Fitting a minibinder to the helices of EspC

How do you cover a long, greasy strip of protein when there are charges all along its border? That is the problem posed by this site on EspC, an excreted type VII (ESX) virulence factor from Nocardioides. Its helices present leucines, valines and aromatic rings among mostly acidic neighbors, and our 79-residue minibinder meets them with two helices joined by a loop.

Target sequence: MAGKHGQELGADLGALWYAGNHDLPQVADDYWVAWAATPSSTSGSCRRGGGLGVDPGASIDAFEDRINKMLLDTNIALTEVGKALCWVADEYRRTDESCEAEFNRRRAALQAAGGA

Starting binder: DKEEKKEKSKKEKLKKKIKVFFKLIEKLKKLLDKLIKLGKKSSNSKKAKKILNKLIDFMKDILEYPQKKFKKMKKIVYS

Predicted starting complex, target first:
């Protein structure tokens, strides 16, 4: 009943769920913070009315725009991967009694540390 | 010279963002390694294995595409 294999699987699925519900969202948030940290409002507030002919350094701005797009795309992708990881862990935990017990122990620890 | 100083400040801010970007890539590498190891151990269900393998491939793409593009851009910024 309390064999090493079931407990090991439960710990592995708990780690997967924790990665999906905690580690990936934390890294996704770091990407979002980096994306939001625009170097200045001068470049970032370029609207047609306020920014015509504003930037002679177009290649630097294009480079920054590409980095910002990669940061945001990665944030979105990590959020989706996190949801999918939680789904996979949830599918597996129901197939093994000792696996589900260990999974639930790890979920409770996460809820006590930060909620959700 | 004021325009040159503004360009240098802009470039320095961009270098800081690049440093953060690579720090985050290293975090992604560690997470991907955890997922790959877990996929080897816990993929007993054919359905769950398919989903997990697709997620692992997607994570590899997230990791490889920005690094590949960024290597070329890093050379421009750091040189």
């Amino acid at each position: 009943m309390a064999g090493k294999h079931g407990q090991e699987l439960g710990a592995d699925l708990g780690a997967l769920w924790y990665a999906g519900n905690h580690d990936l969202p934390q890294v996704a948030d770091d990407y979002w913070v980096a994306w939001a940290a625009t170097p200045s409002s001068t470049s970032g507030s370029c609207r047609r009315g306020g920014g015509l002919g504003v930037d002679p350094g177009a290649s630097i701005d294009a480079f920054e725009d590409r980095i910002n797009k990669m940061l945001l795309d990665t944030n979105i992708a990590l959020t989706e991967v996190g949801k999918a990881l939680c789904w996979v862990a949830d599918e597996y935990r129901r197939t093994d009694e000792s696996c589900e017990a260990e999974f639930n122990r790890r979920r409770a620890a996460l809820q006590a540390a930060g909620g959700a | 010279d004021k325009e040159e100083k503004k360009e240098k400040s802009k470039k320095e801010k961009l270098k800081k963002k690049i440093k953060v970007f690579f720090k985050l890539i290293e975090k992604l590498k560690k997470l991907l390694d955890k997922l790959i190891k877990l996929g080897k151990k816990s993929s007993n269900s054919k359905k769950a294995k398919k989903i997990l393998n697709k997620l692992i491939d997607f994570m590899k793409d997230i990791l490889e595409y920005p690094q590949k593009k960024f290597k070329k851009m890093k050379k421009i910024v750091y040189s």

Every structure and binding outcome here comes from computer prediction, with nothing measured at the bench. In each round, a script mutates the best binder so far, the incumbent, and only an improvement takes its place.

Round 1. Glu7→Trp + Lys17→Val changes the binder's first helix. Glu7 rests on the target's Ile60, while Lys17 lies against its Ile67 and Leu71 and hydrogen bonds to Asn68 and the backbone of Ala34 and Ala37. Next to the incumbent, this variant is predicted to bind about equally well. Trp7 still meets Ile60, and Val17 keeps only Ile67. Either those hydrogen bonds are worth little or other changes offset their loss. The starting design stays.

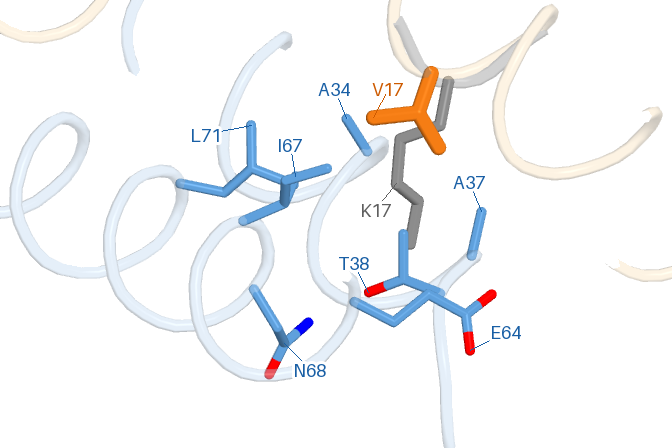
Lys17→Val near the target's Ala34, Ile67, Asn68 and Leu71, with the old side chain in gray, the new one in orange and target residues in blue. These views use one predicted model apiece and draw its polar contacts as dashes; a bond that most other predictions lack is treated as absent in the text.

Round 2. Lys49→Gln replaces a second-helix residue that only grazes the target's Tyr92. After this mutation, the binder is expected to bind much as before. Gln49 finds no lasting partner, suggesting that the position lies outside the working interface. The lysine remains.

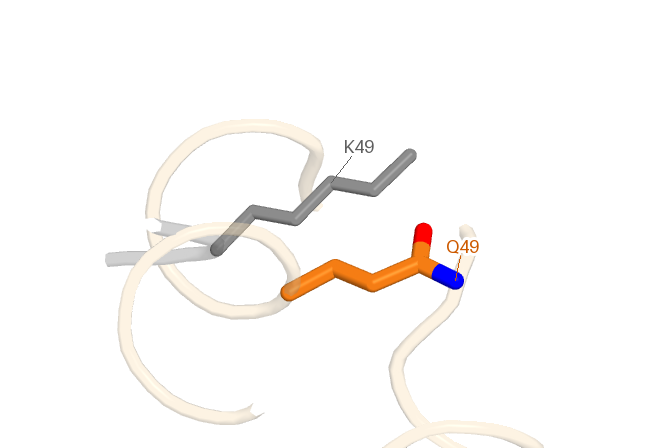
Lys49→Gln, with the old binder laid onto the new pose and no target residue close enough to draw.

Round 3. Leu52→Val shortens a second-helix side chain that just brushes the target's Leu85. The mutation improves predicted binding. Val52 sits against the target's Leu16, and nearby the binder's Lys47 replaces its Ser45 against the target's Tyr92. A compact, branched side chain may let the helices settle together more comfortably. This design becomes the incumbent.

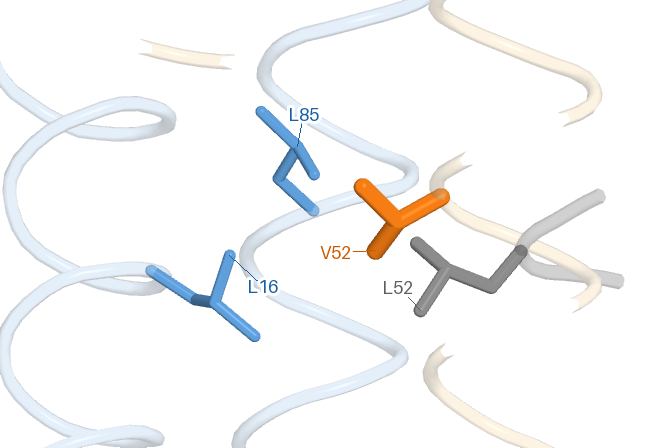
Leu52→Val beside the target's Leu16 and Leu85.

Round 4. Leu31→Tyr alters the first helix where it lies against the target's Asp23, Leu24 and Val27. The modelled complex is greatly destabilized. The variant has no reliable placement on the target, so its contacts cannot be read. A rigid ring tipped with a hydroxyl may simply be too much for a space that suits leucine. Leu31 stays.

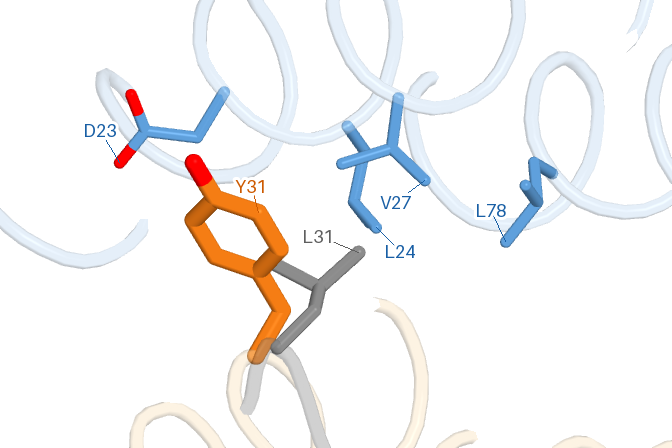
Leu31→Tyr with the target's Asp23, Leu24, Val27 and Leu78.

Round 5. Lys13→Ser trims a first-helix residue that touches the target's Thr38 and hydrogen bonds to the target's Ser43. The variant is computed to bind about as well as the incumbent. Ser13 loses that hold and barely reaches the target's Glu64, so the lysine's contacts seem dispensable. The incumbent carries on unchanged.

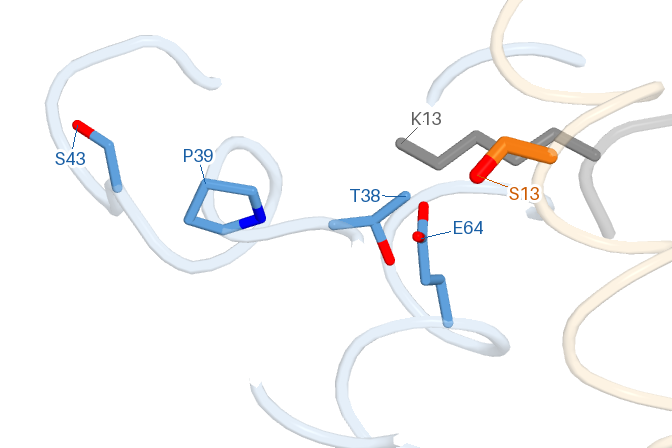
Lys13→Ser near the target's Thr38, Pro39, Ser43 and Glu64.

Round 6. Lys47→Leu removes a charge near the start of the second helix, where the lysine leans on the target's Tyr92. Afterward, the binder is predicted to bind more loosely. Leu47 leans on the same ring, and an unfavorable approach between the binder's Lys69 and the target's Arg66 returns. The local contacts don't explain the loss, though a polar side chain may suit this edge better. The mutation is dropped.

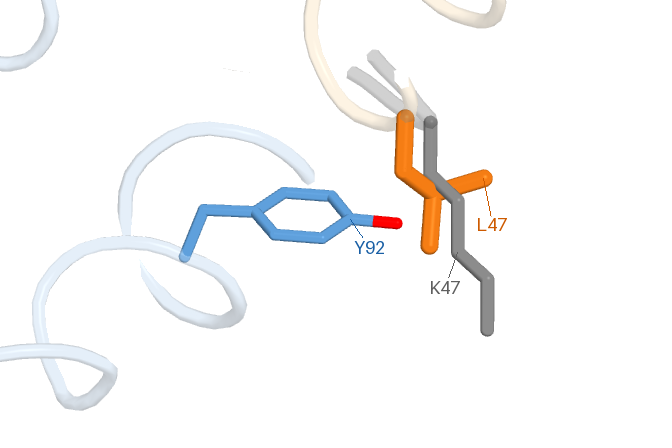
Lys47→Leu next to the target's Tyr92.

Round 7. Ser43→Lys changes the binder's loop, where serine touches the target's Glu8 and hydrogen bonds to its Asp12. This has essentially no effect on predicted binding. Lys43 forms a salt bridge with Glu8 but gives up Asp12, apparently an even trade of polar partners. The serine is kept.

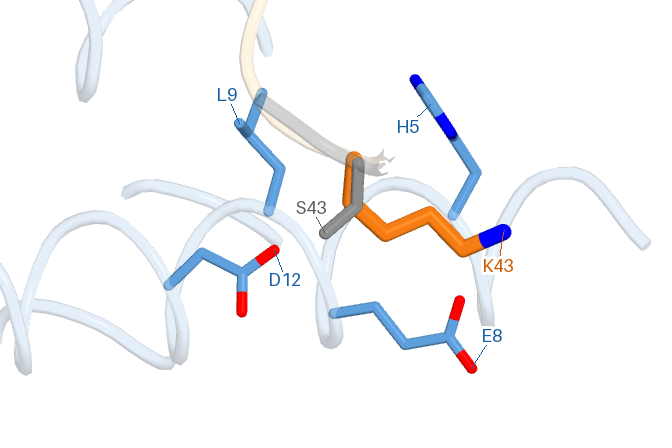
Lys43 replacing the binder's Ser43 near the target's His5, Glu8, Leu9 and Asp12.

Round 8. Lys13→Arg + Ile51→Lys changes both helices. Lys13 contacts the target's Thr38 and Ser43, and Ile51 rests on the target's Val88. Together, the mutations stabilize the modelled complex. Arg13 switches to a salt bridge with the target's Glu64, while Lys51 keeps Val88 and adds a salt bridge with the target's Glu91. Lysine can do both because its charge sits at the end of a hydrocarbon stem. Either bridge could account for the gain, and both mutations enter the incumbent.

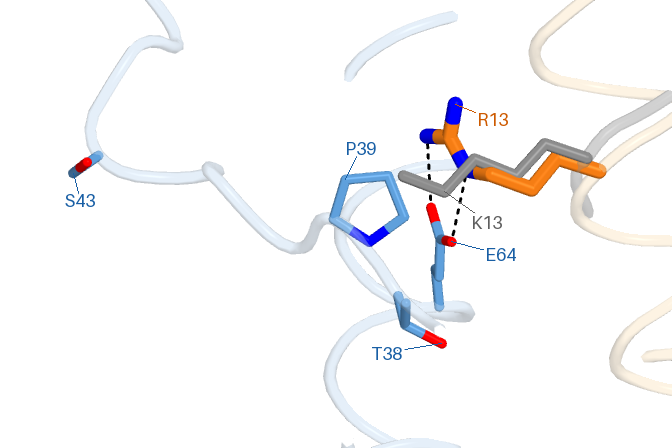
Lys13→Arg near the target's Thr38, Pro39, Ser43 and Glu64.

Round 9. Lys11→Glu + Leu28→Glu puts acids on the first helix, at residues touching the target's Ile60 and Leu78, respectively. Against the incumbent, predicted binding is about level. Glu11 all but leaves Ile60, whereas Glu28 holds on to Leu78 and hydrogen bonds to the target's Tyr31. That bond may repay some of the cost of placing a charge in greasy surroundings. Neither mutation is kept.

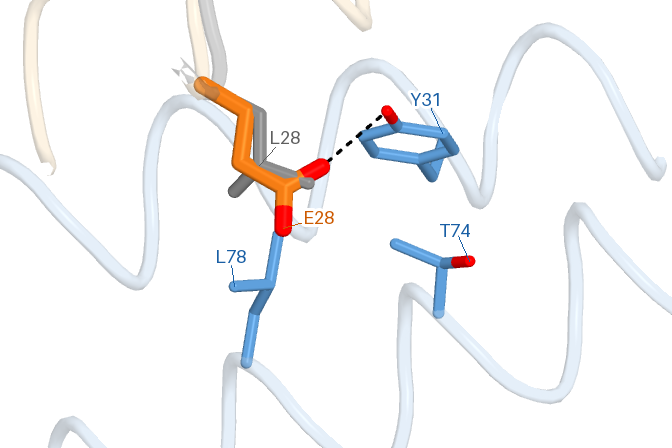
Leu28→Glu among the target's Tyr31, Thr74 and Leu78.

Round 10. Leu14→Met + Leu31→Asn replaces two first-helix leucines. Leu14 touches the target's Glu64, and Leu31 covers its Asp23, Leu24 and Val27. With these mutations, the binder is expected to hold on less tightly. Met14 keeps Glu64 and adds the target's Phe63, but Asn31 retains only the target's Leu24. The short, polar asparagine is the likelier culprit, especially given tyrosine's result there, although this pair cannot prove it. Both leucines remain.

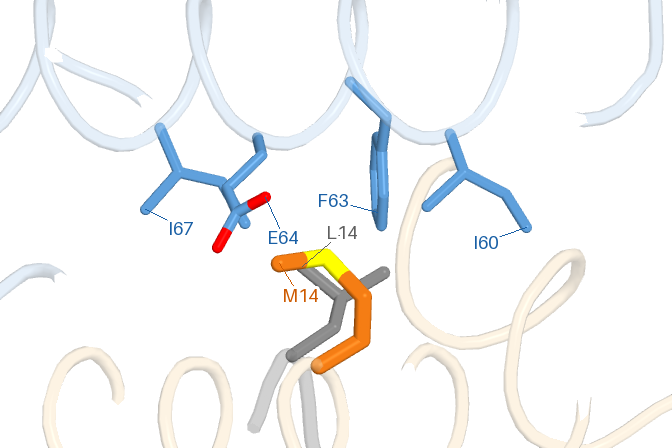
Leu14→Met near the target's Ile60, Phe63, Glu64 and Ile67.

Round 11. Lys34→Tyr + Lys47→Asn replaces one lysine that forms a salt bridge with the target's Asp23 and another that now only skims its Tyr92. The pair makes little difference to predicted binding. Tyr34 merely brushes the target's Ala15, Ala19 and Asp23, while Asn47 settles against Tyr92. The lost bridge appears either expendable or compensated, and tolerance of asparagine fits a polar preference at position 47. The incumbent stands.

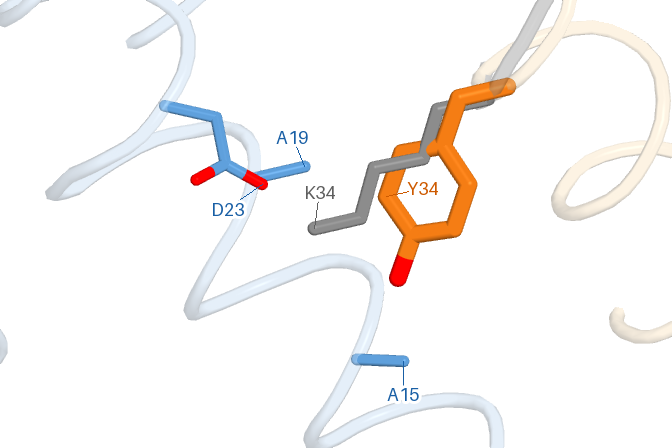
Lys34→Tyr beside the target's Ala15, Ala19 and Asp23.

Round 12. Val52→Leu restores the original side chain where valine rests on the target's Leu16. In the model, this strongly destabilizes the complex. Leu52 also touches Leu16, but the binder's Leu31 loses the target's Val27. The extra carbon may shift how the helices seat, so an unchanged partner need not mean an unchanged fit. Valine stays.

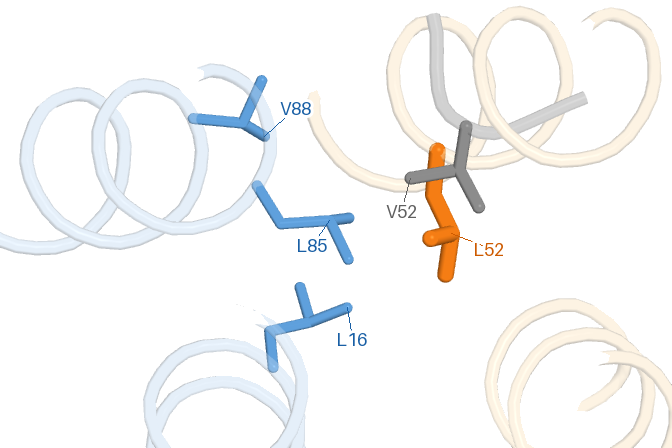
Val52→Leu among the target's Leu16, Leu85 and Val88.

Round 13. Lys69→Pro removes a second-helix charge that sits close to the target's similarly positive Arg66. The variant is predicted to bind on a par with the incumbent. Pro69 makes no persistent contact with the target. Perhaps the repulsion is mild, or relieving it is offset by proline's tendency to disrupt helices. Lys69 is retained.

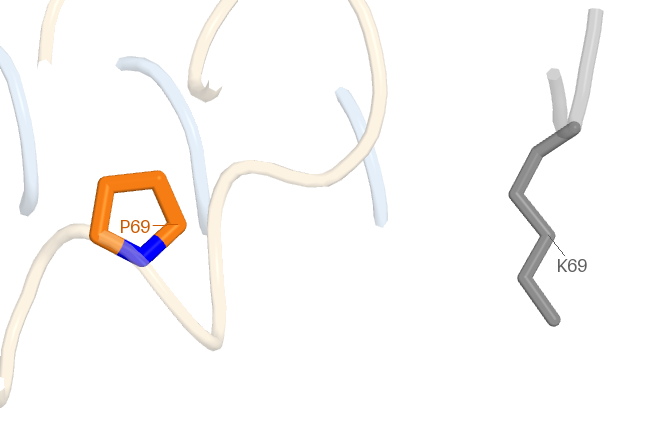
Lys69→Pro, with the old binder laid onto the new pose and no target residue near enough to show.

Round 14. Val52→Met puts a long, flexible side chain in place of the valine against the target's Leu16. After the mutation, binding is predicted to be looser. Met52 reaches the target's Leu16, Leu85 and Val88, yet the binder's Leu24 loses a backbone hydrogen bond to the target's Tyr31. As with leucine, added bulk seems to disturb the fit elsewhere, even while touching more of the target. Val52 carries forward.

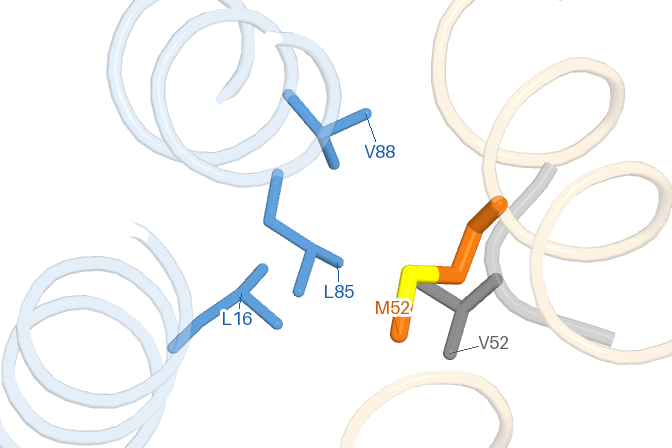
Val52→Met among the target's Leu16, Leu85 and Val88.

Round 15. Arg13→Lys + Lys51→Met replaces the residues that form salt bridges with the target's Glu64 and Glu91, the latter also resting on its Val88. The pair weakens predicted binding. Lys13 turns to the target's Pro39, and Met51 keeps only Val88. Both bridges vanish together, which supports their joint value without telling us which matters more. Arg13 and Lys51 stay.

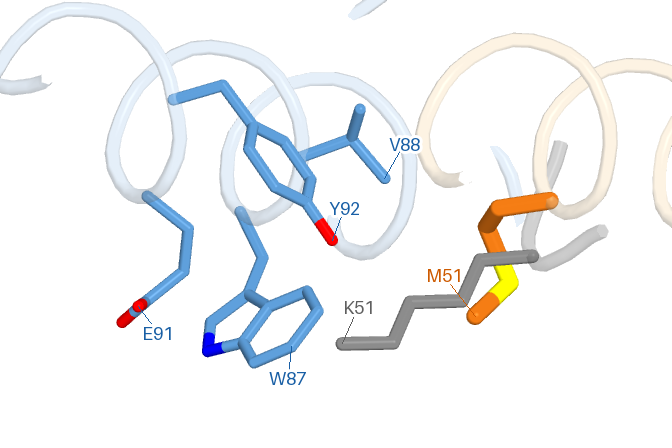
Lys51→Met near the target's Trp87, Val88, Glu91 and Tyr92.

Round 16. Met73→Phe introduces a ring late in the second helix, where methionine lies on the target's Phe63. The computed stability of the complex is about the same. Phe73 keeps Phe63 and also touches the target's Arg66. Either hydrophobic side chain seems adequate to cover this spot, and the incumbent keeps methionine.

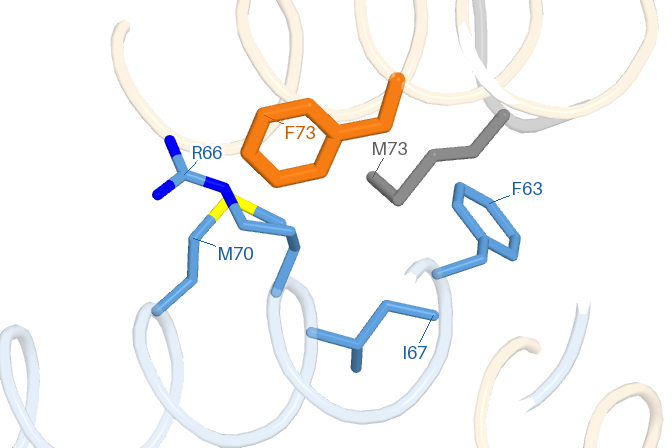
Met73→Phe near the target's Phe63, Arg66, Ile67 and Met70, with the old binder laid onto the new pose.

Round 17. Leu24→Met + Pro66→Gln changes a residue in each helix. The binder's Leu24 lies against the target's Asp30 and Tyr31, with a backbone hydrogen bond to the latter, and Pro66 touches the target's Met70. Next to the incumbent, the variant is predicted to bind better. Met24 preserves those contacts and extends to the target's Ala34. Gln66 keeps Met70, nestles against Tyr31 and hydrogen bonds to both Tyr31 and the target's Thr74. Wider packing, satisfied hydroxyls and a helix freed of proline could all contribute, and we cannot divide the credit. Both mutations are adopted.

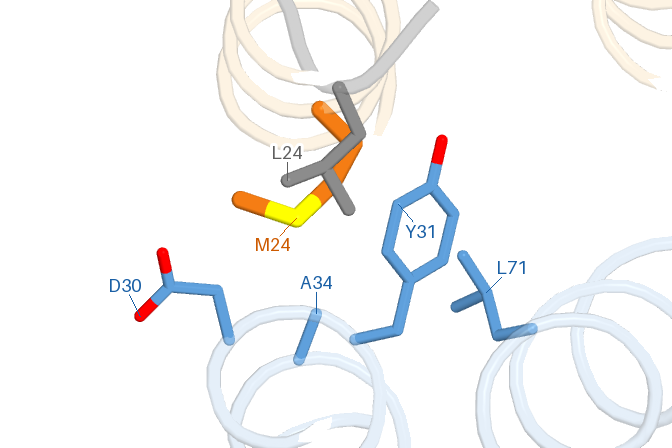
The binder's Leu24→Met near the target's Asp30, Tyr31, Ala34 and Leu71.

That design is the best overall. It carries Lys13→Arg + Leu24→Met + Ile51→Lys + Leu52→Val + Pro66→Gln, has a confidently modelled interface, and is predicted to bind far better than the starting design.

Final binder: DKEEKKEKSKKERLKKKIKVFFKMIEKLKKLLDKLIKLGKKSSNSKKAKKKVNKLIDFMKDILEYQQKKFKKMKKIVYS

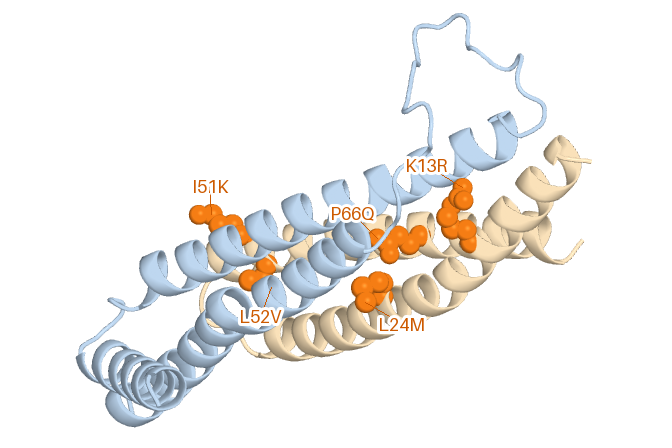
The whole final complex, with the target in pale blue, the binder in pale orange and side chains that differ from the start as orange spheres.

So what does EspC want? The predictions favor a hydrophobic core of carefully chosen size. The clearest preferences are the binder's Val52, against the target's Leu16 and Leu85, and its Leu31, across the target's Asp23, Leu24 and Val27. The binder's Leu35, Leu38, Leu55, Phe58 and Met59 fill out that core, though none was varied, and methionine or phenylalanine serves at position 73.

Around the core, the predictions favor long side chains that reach polar partners. Arg13 and Lys51 help as a pair, meeting the target's Glu64 and Glu91. So do Met24 and Gln66, which combine packing with hydrogen bonds around the target's Tyr31. They argue against leucine or methionine at binder position 52, tyrosine and probably asparagine at 31, and leucine at 47. Extra contacts alone are a poor guide here: the favored side chains add to the interface while preserving the fit of the core.